# Designing a nanobody against a Bacilli transposase

The target is a transposase from Bacilli, possibly a single domain of it: MLNRNFEAKKPNQKWFTDISYLNYGKGQKAYISAIIDRYDLSIVAYKVSKRNDLKLVMDTLRLALQNNDVSNTVIHSDRGFQYTSKHYKKYLDTNNVKISMS

The starting nanobody binder, numbered sequentially along its chain: EVQLQASGGGLVQAGGSLRLSCAASRSTRVFLTFGWYRQAPGKQRELVASIFIVGLTMYPDSVKGRFAISRDNAENTVYLQMNSLKPEDTAVYYCNTQRSGLREFWGQGTQVTVSS

The predicted pose of the binder on its target:
Amino acid sequence: MLNRNFEAKKPNQKWFTDISYLNYGKGQKAYISAIIDRYDLSIVAYKVSKRNDLKLVMDTLRLALQNNDVSNTVIHSDRGFQYTSKHYKKYLDTNNVKISMS
Amino acid sequence: EVQLQASGGGLVQAGGSLRLSCAASRSTRVFLTFGWYRQAPGKQRELVASIFIVGLTMYPDSVKGRFAISRDNAENTVYLQMNSLKPEDTAVYYCNTQRSGLREFWGQGTQVTVSS
């Protein structure tokens, strides 16, 4: 019996997004927002900022969606305050990107 | 929850080398950053290396040029190569990662002892 695999074996089907930080001395941090394609672990988009805010996330989203076909894309995040905001949801809904959270 | 397992510590003479490793288990998530920290008795925990998923690295001056951080994204593992070790590098070494809620995850530490 042949196993036909129709799961996500294509770019832009499943994206993960998260925020982290890098320390760069004397207690200072740079926050990094990234969107990663699960298909090949490539970086779809990233932005760095001194502030861990909604703007950082929205700028990263805008870059990712401007440069990619997202017609069949699900983006996954945790339940951080940036990802539960109305602006995040509205932007993705307007662009027909499905949202997943854990 | 994610679990971090640090290993590779031990006793080494000054000028020697050690390679630490830390694997993240119980998760299929891709982590954006890993960091190595150390804590000597009576001192505060300090960063010794950090790495972003695209390979961008950062080091404090105290270890720059002697320590090298690297990662294997497929295995969710981070490494610390420590060369030209000095007695002042003696500490418990910890690895960590973070998530967007600023929730930090830490491994159990591994003891590094550098004899003079």
């Amino acid at each position: 019996m042949l196993n036909r695999n129709f799961e996500a074996k294509k770019p832009n089907q499943k994206w993960f997004t998260d925020i982290s930080y890098l320390n760069y001395g004397k207690g200072q941090k740079a926050y990094i927002s990234a969107i990663i394609d699960r298909y090949d672990l490539s970086i779809v988009a990233y932005k760095v900022s001194k502030r861990n805010d909604l703007k950082l996330v929205m700028d990263t989203l805008r870059l990712a969606l401007q440069n990619n076909d997202v017609s069949n894309t699900v983006i996954h995040s945790d339940r951080g305050f940036q990802y539960t905001s109305k602006h995040y949801k509205k932007y993705l809904d307007t662009n027909n990107v499905k949202i997943s959270m854990s | 929850e994610v679990q971090l397992q640090a290993s590779g510590g031990g006793l080494v003479q000054a000028g020697g080398s050690l390679r630490l490793s830390c694997a993240a288990s119980r998760s299929t998530r891709v982590f954006l950053t890993f960091g190595w920290y150390r804590q000597a008795p009576g001192k505060q925990r300090e960063l010794v290396a950090s790495i972003f998923i695209v390979g961008l690295t950062m080091y404090p001056d105290s270890v720059k040029g002697r320590f090298a951080i690297s990662r294997d994204n497929a295995e969710n593992t981070v490494y610390l190569q420590m060369n030209s070790l000095k007695p002042e590098d003696t500490a418990v070494y910890y690895c960590n990662t973070q998530r967007s809620g600023l929730r930090e995850f830490w491994g159990q530490g591994t003891q590094v002892t550098v004899s003079s």

All structures and binding outcomes here are computational estimates, and none has been measured.

## The CDR loops and the target's strands

Q: Rank the binder mutations Arg29Phe + Gln98Ile against the starting design. Which is predicted to bind more strongly?

A: The variant appears stronger and becomes the template, the best design so far. In CDR1, Arg29 only grazes target Asp78 and Ser102, whereas Phe29 rests against target Phe16 and His76, plausibly a better match for an aromatic ring. In CDR3, Ile98 keeps Gln98's contact with target Tyr21 and hydrogen-bonds to target Ser20 through backbone. Binder Arg99 and Leu102 also gain contacts, with target Asp18 and Tyr21 respectively. Neither mutation can be credited alone.

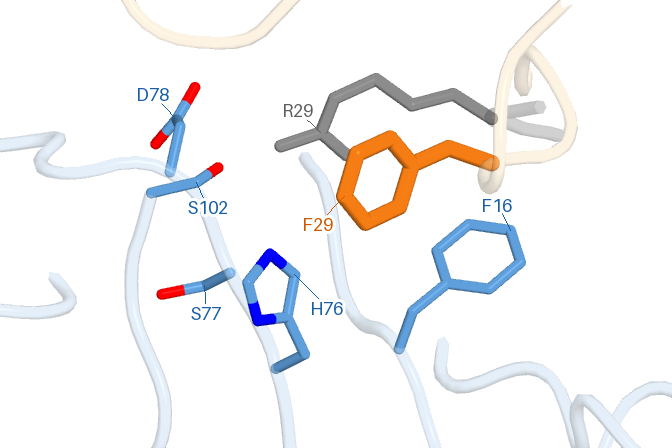
Arg29Phe near target Phe16, His76 and Asp78, with the old side chain gray, the new one orange and target residues blue. Only one of the repeated predictions is pictured each time, with dashes for its possible hydrogen bonds; the text goes by what most predictions agree on, which may be fewer bonds.

Q: Is Val30Thr + Val54Leu + Glu104Asn a help, a hindrance or neither for predicted binding?

A: A large hindrance, so the template stays. Val30 lies against target Phe16, Val54 in CDR2 meets target Ile43 and Tyr46, and Glu104 in CDR3 hydrogen-bonds to target Tyr21. The variant has no reliable pose, leaving open whether added polarity, added bulk or the lost charge is responsible.

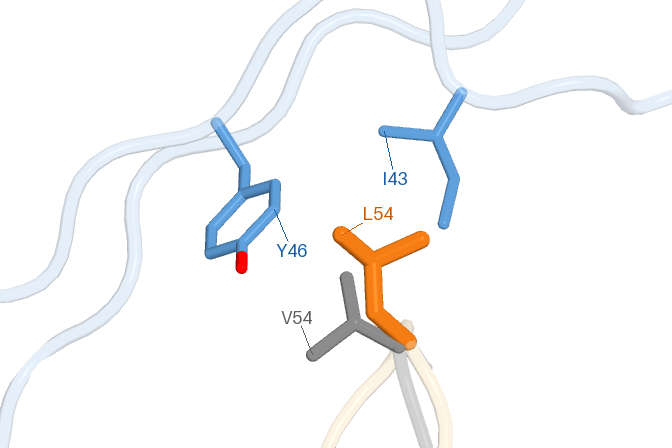
Val54Leu, laid onto the template's pose, beside target Ile43 and Tyr46.

Q: How does Phe31Leu affect predicted binding?

A: Positively, and Leu31 joins the template. Neither side chain makes a steady contact with the target, so contacts do not explain the gain. An indirect effect on the shape of CDR1 is possible.

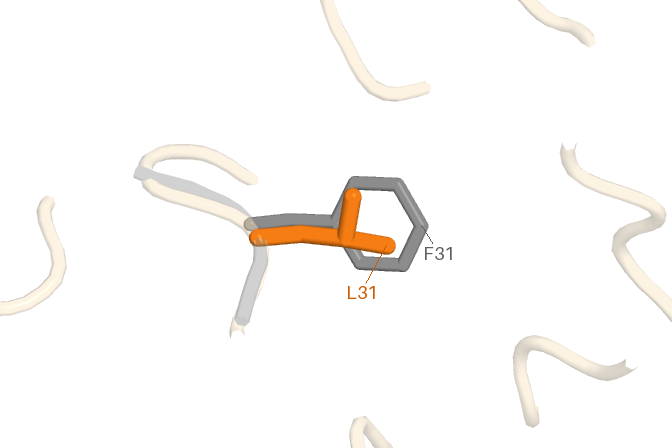
Phe31Leu, with no target residue close enough to draw.

## Around target Asp18 to Tyr24

Q: Which is expected to bind more strongly, Ile98Leu + Arg99Glu or the template?

A: The template, by far. Its Ile98 contacts target Ser20 and Tyr21, and Arg99 forms salt bridges with target Asp18 and Asp78. The variant cannot be placed with confidence. Glutamate would bring a negative charge to these aspartates, making repulsion a reasonable suspect, although Leu98 may contribute.

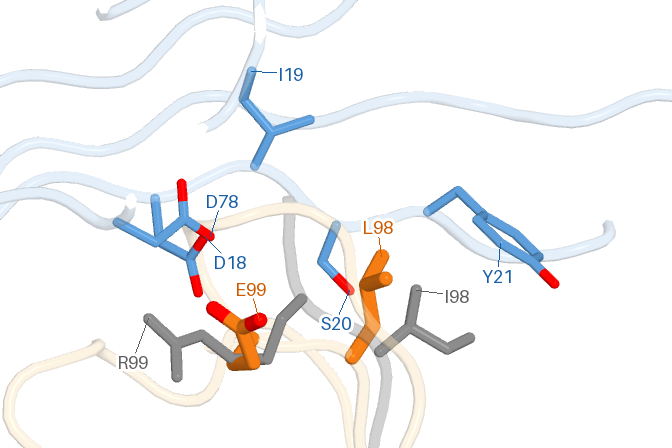
Ile98Leu + Arg99Glu, laid onto the template's pose, near target Asp18, Ser20, Tyr21 and Asp78.

Q: What is the computed verdict on Met58Ile + Ser100Arg?

A: A large hindrance, and neither is kept. Ile58 in CDR2 preserves Met58's contacts with target Leu22 and Tyr24. Ser100 has backbone hydrogen bonds with target Asp18 and Ile19 and also bonds to target Asp78, but Arg100 merely brushes them. Binder Arg103 loses its salt bridge to target Asp78 too. New contacts by binder Tyr37 and Leu102 apparently cannot compensate. Position 100 probably needs a small residue, even beside acidic partners.

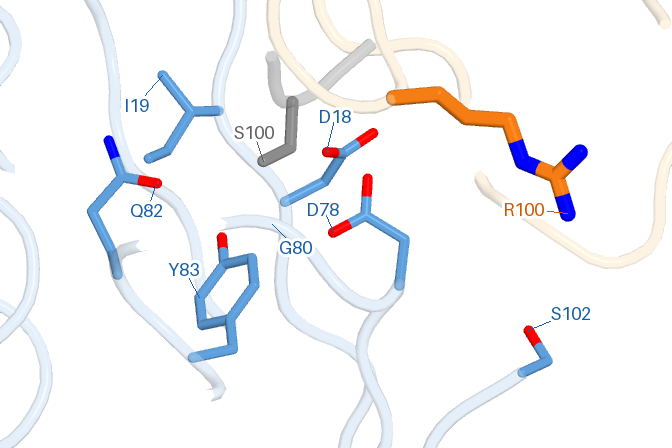
Ser100Arg beside target Asp18, Ile19, Asp78 and Tyr83.

Q: What does Thr33Phe + Arg99Trp do to predicted binding?

A: It weakens it greatly, and the template stands. Thr33 in CDR1 hydrogen-bonds to target Ser20, and Arg99 pairs with target Asp18 and Asp78. The aromatic replacements remove the hydroxyl and the charge behind those interactions. With no dependable pose, their effects cannot be separated.

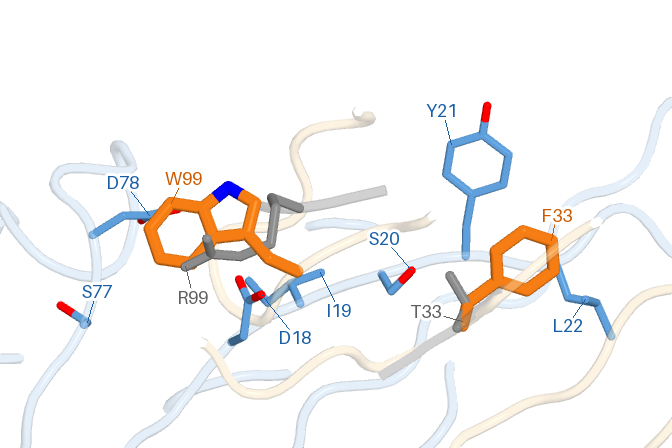
Thr33Phe + Arg99Trp, laid onto the template's pose, near target Asp18, Ser20 and Asp78.

Q: How does Glu104Tyr rank against the template in predicted binding?

A: Far below it, so Glu104 stays. The glutamate hydrogen-bonds to target Tyr21, and this mutation alone leaves the complex without a trustworthy pose. Asn104 also appeared in a much weaker variant, suggesting that the site favors a carboxylate over a neutral polar group.

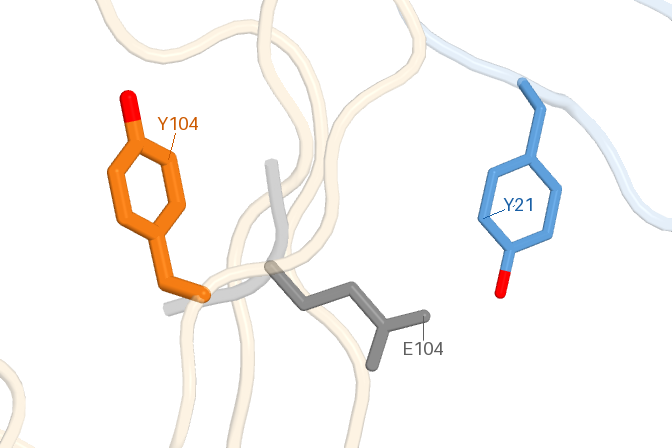
Glu104Tyr beside target Tyr21.

## The contact surfaces of CDR2 and CDR3

Q: Is Ile53His + Arg99Tyr + Leu102Ile expected to help or hinder?

A: It hinders badly in the prediction and is dropped. Ile53 in CDR2 sits on target Ile36 and Ile43, Arg99 pairs with target Asp18 and Asp78, and Leu102 meets target Tyr21 and Tyr31. No convincing pose emerges. A polar histidine on a hydrophobic patch and the missing positive charge are both plausible causes.

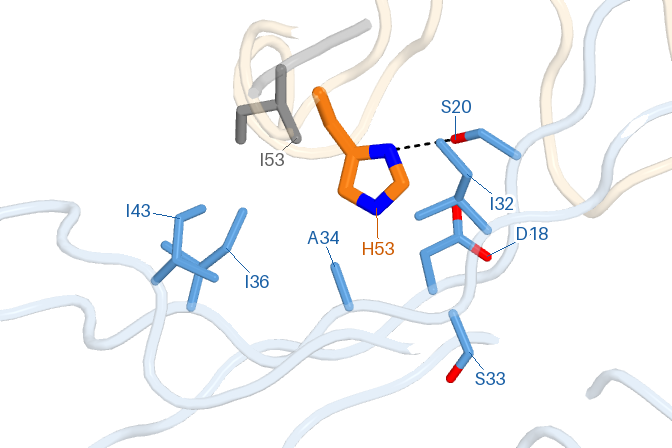
Ile53His near target Ala34, Ile36 and Ile43.

Q: How is predicted binding affected by Phe52Tyr?

A: Very negatively, so Phe52 remains. This CDR2 ring rests on target Leu22, and adding just a hydroxyl leaves the pose uncertain. The site may lack room for that group, or a partner to bond with it.

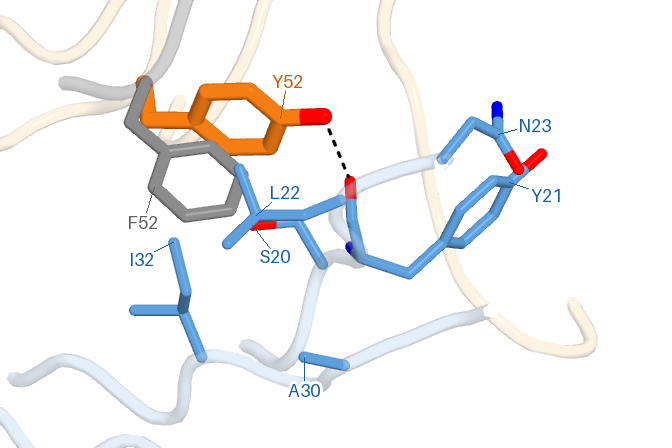
Phe52Tyr near target Ser20, Leu22 and Ile32.

Q: Between Arg99Leu and the template, which looks stronger?

A: The template is predicted to bind more strongly and stays. Leu99 only skims target Asp18 and Ile19, and the salt bridges to target Asp18 and Asp78 vanish. Binder Thr33 and Tyr37 gain hydrogen bonds to target Tyr21 and Asn23, yet the variant still trails. Because this mutation is made alone, it directly supports arginine here, probably for its charge.

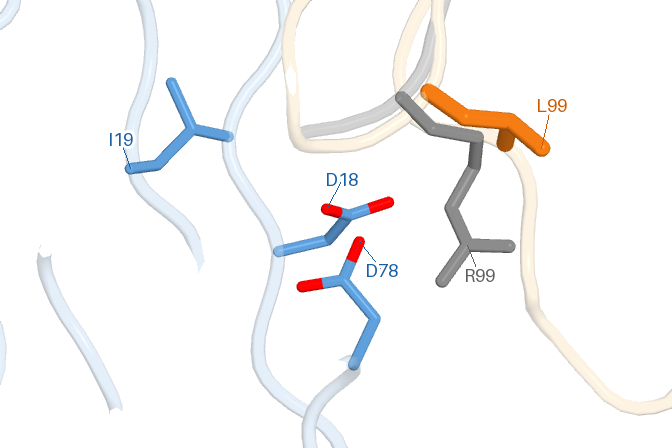
Arg99Leu beside target Asp18, Ile19 and Asp78.

Q: What verdict does the prediction give Val30Met + Ile53Val + Ser100Tyr?

A: A severe hindrance, leaving the template unchanged. Val30 touches target Phe16 and Leu41, Ile53 covers target Ile36 and Ile43, and Ser100 bonds to target Asp18, Ile19 and Asp78. The variant finds no reliable placement. Tyr100, like Arg100, may be too bulky, though the other mutations could share the blame.

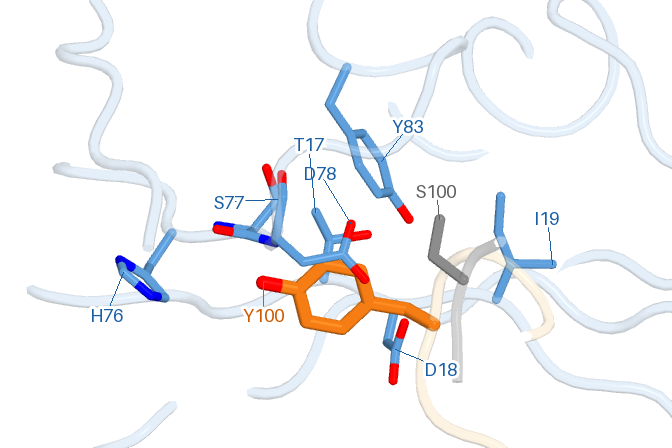
Ser100Tyr, laid onto the template's pose, near target Asp18, Ile19, Asp78 and Tyr83.

Q: How does computed binding respond to Ile53Ala + Val54Glu?

A: It falls sharply, and the pair is discarded. Ile53 and Val54 together cover target Ile36, Ile43 and Tyr46. The new pose is unresolved, but alanine would cover less of this hydrophobic surface and glutamate would put a charge against it.

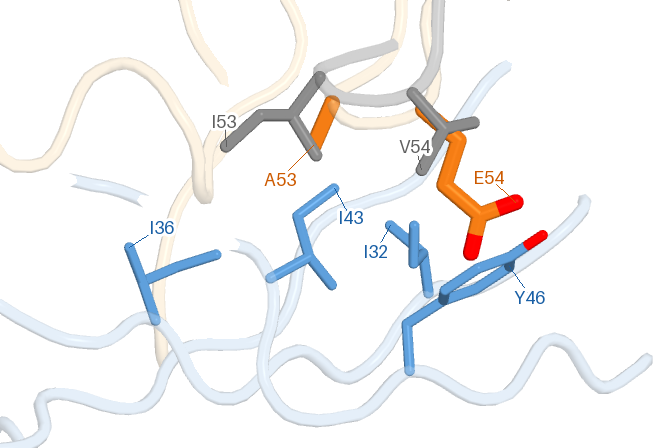
Ile53Ala + Val54Glu, laid onto the template's pose, near target Ile36, Ile43 and Tyr46.

## CDR1 and the neighboring loops

Q: Which ranks higher for predicted binding, Phe29Trp + Arg99Asn or the template?

A: The template, by a wide margin. Phe29 lies against target Phe16 and His76, while Arg99 bridges to target Asp18 and Asp78. The variant has no credible pose. Neutral asparagine cannot form salt bridges, which may account for the loss, and Trp29 cannot be judged separately.

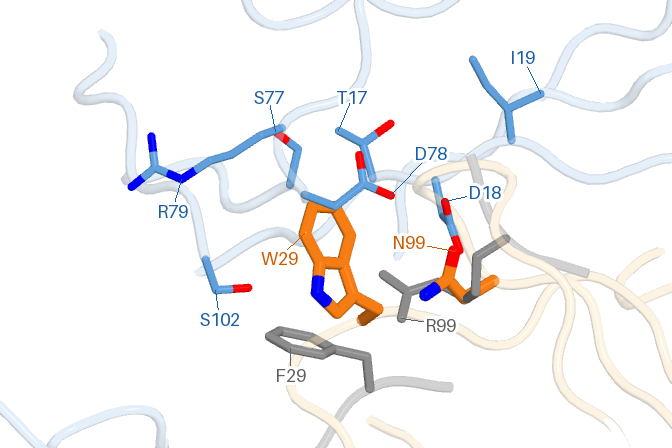
Phe29Trp + Arg99Asn, laid onto the template's pose, near target Asp18, Asp78 and Arg79.

Q: Is Thr28Ser + Val54Gly + Met58Ile a help, a hindrance or neither in the model?

A: A help, and all three enter the template. Ser28 loses Thr28's faint contact with target Arg38. Gly54 gives up valine's packing on target Ile43 and Tyr46, just grazing the former, while Ile58 still meets target Leu22 and Tyr24.

Elsewhere, binder Leu32 gains target Ile36, Thr33 gains target Leu22, and framework Tyr37 hydrogen-bonds to target Asn23. Binder Ser50 and Phe52 leave target Leu22. Glycine may let CDR2 settle differently, but no mutation is isolated. Ile58's presence here does point to Arg100 as the trouble in their earlier pairing.

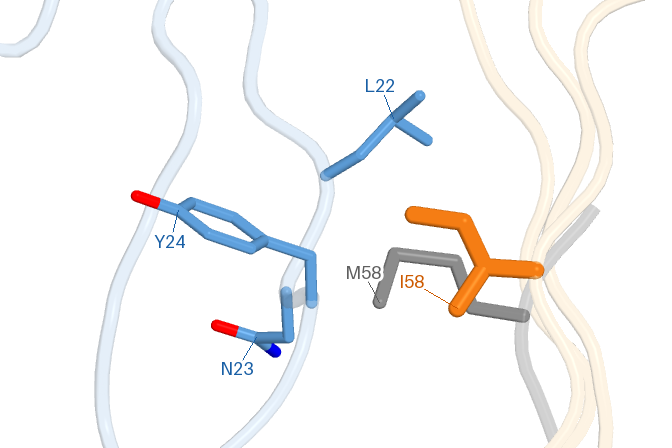
Met58Ile beside target Leu22, Asn23 and Tyr24.

Q: What happens to predicted binding with Ser28Asn + Leu32Pro + Leu102Phe?

A: It drops greatly, so the template holds. Leu32 in CDR1 spans target Asp18, Ile19, Ser20, Ala34 and Ile36, whereas Pro32 reaches only Asp18 and Ser20. Binder Phe52 and Leu56 also lose target Ile43 and Leu22, respectively. Asn28 adds only glancing contacts, and Phe102 keeps target Tyr21 and Tyr31 while adding Asn52. The short, rigid proline is the likeliest cause.

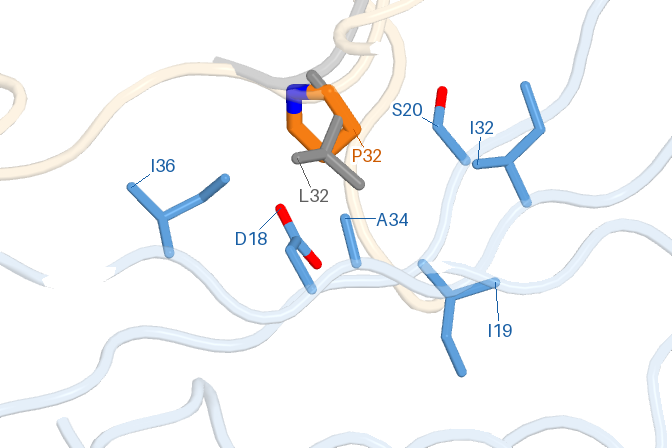
Leu32Pro near target Asp18, Ser20, Ala34 and Ile36.

Q: Rank Val30Ile against the template. Which is expected to bind more strongly?

A: Neither, as they look about equivalent, and Val30 stays. Valine touches target Leu41, and isoleucine also reaches target Phe16 and Ile36. Here, extra hydrophobic contact brings no clear predicted benefit.

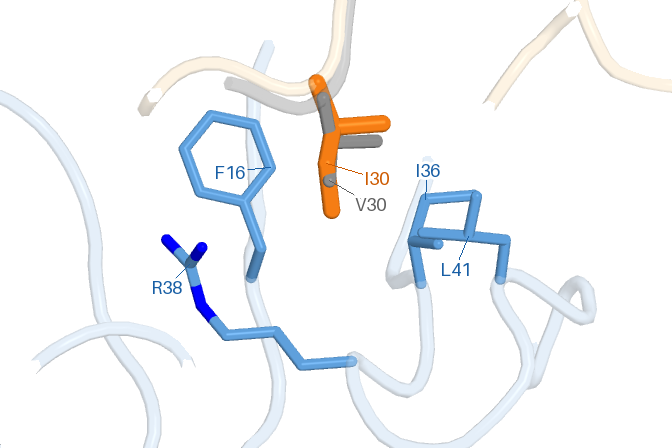
Val30Ile near target Phe16, Ile36 and Leu41.

## What this target wants from a binder

The best design carries Thr28Ser + Arg29Phe + Phe31Leu + Val54Gly + Met58Ile + Gln98Ile. It has a confidently modelled interface and is predicted to bind far better than the start.

Its sequence is: EVQLQASGGGLVQAGGSLRLSCAASRSSFVLLTFGWYRQAPGKQRELVASIFIGGLTIYPDSVKGRFAISRDNAENTVYLQMNSLKPEDTAVYYCNTIRSGLREFWGQGTQVTVSS

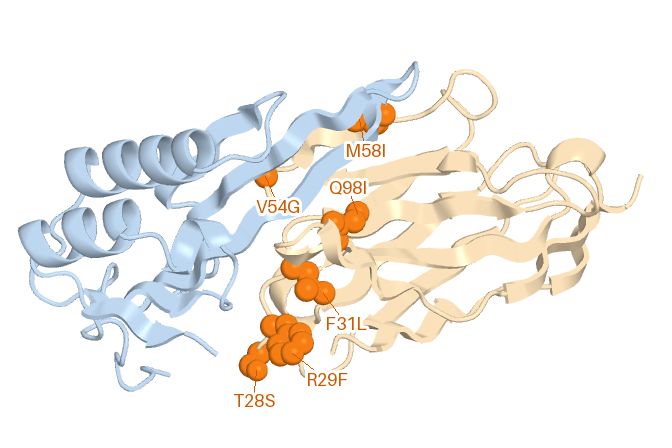
The final complex, with the target pale blue, the binder pale orange and side chains that differ from the start as orange spheres.

At target Asp18, Ile19 and Asp78, the predictions favor positive charge alongside close hydrogen bonding. Binder Arg99 pairs with Asp18, binder Arg103 pairs with Asp78, and the small Ser100 bonds to all three. Nearby, binder Thr33 and Ile98 hydrogen-bond to target Ser20, Glu104 to target Tyr21, and Tyr37 to target Asn23.

Elsewhere they favor hydrophobic side chains. Binder Leu32, Phe52 and Ile53 cover the patch around target Ala34, Ile36 and Ile43. Binder Leu56 and Ile58 meet target Leu22, and Leu102 rests on target Tyr21 and Tyr31. Binder position 30 accepts valine or isoleucine, and position 54 can do without a side chain.

The clearest predicted penalties, each seen alone, come from Arg99Leu, Phe52Tyr and Glu104Tyr. Combined mutations also argue, less certainly, against bulk at binder positions 33 and 100, proline at 32, smaller or polar residues at 53, and larger ones at 54.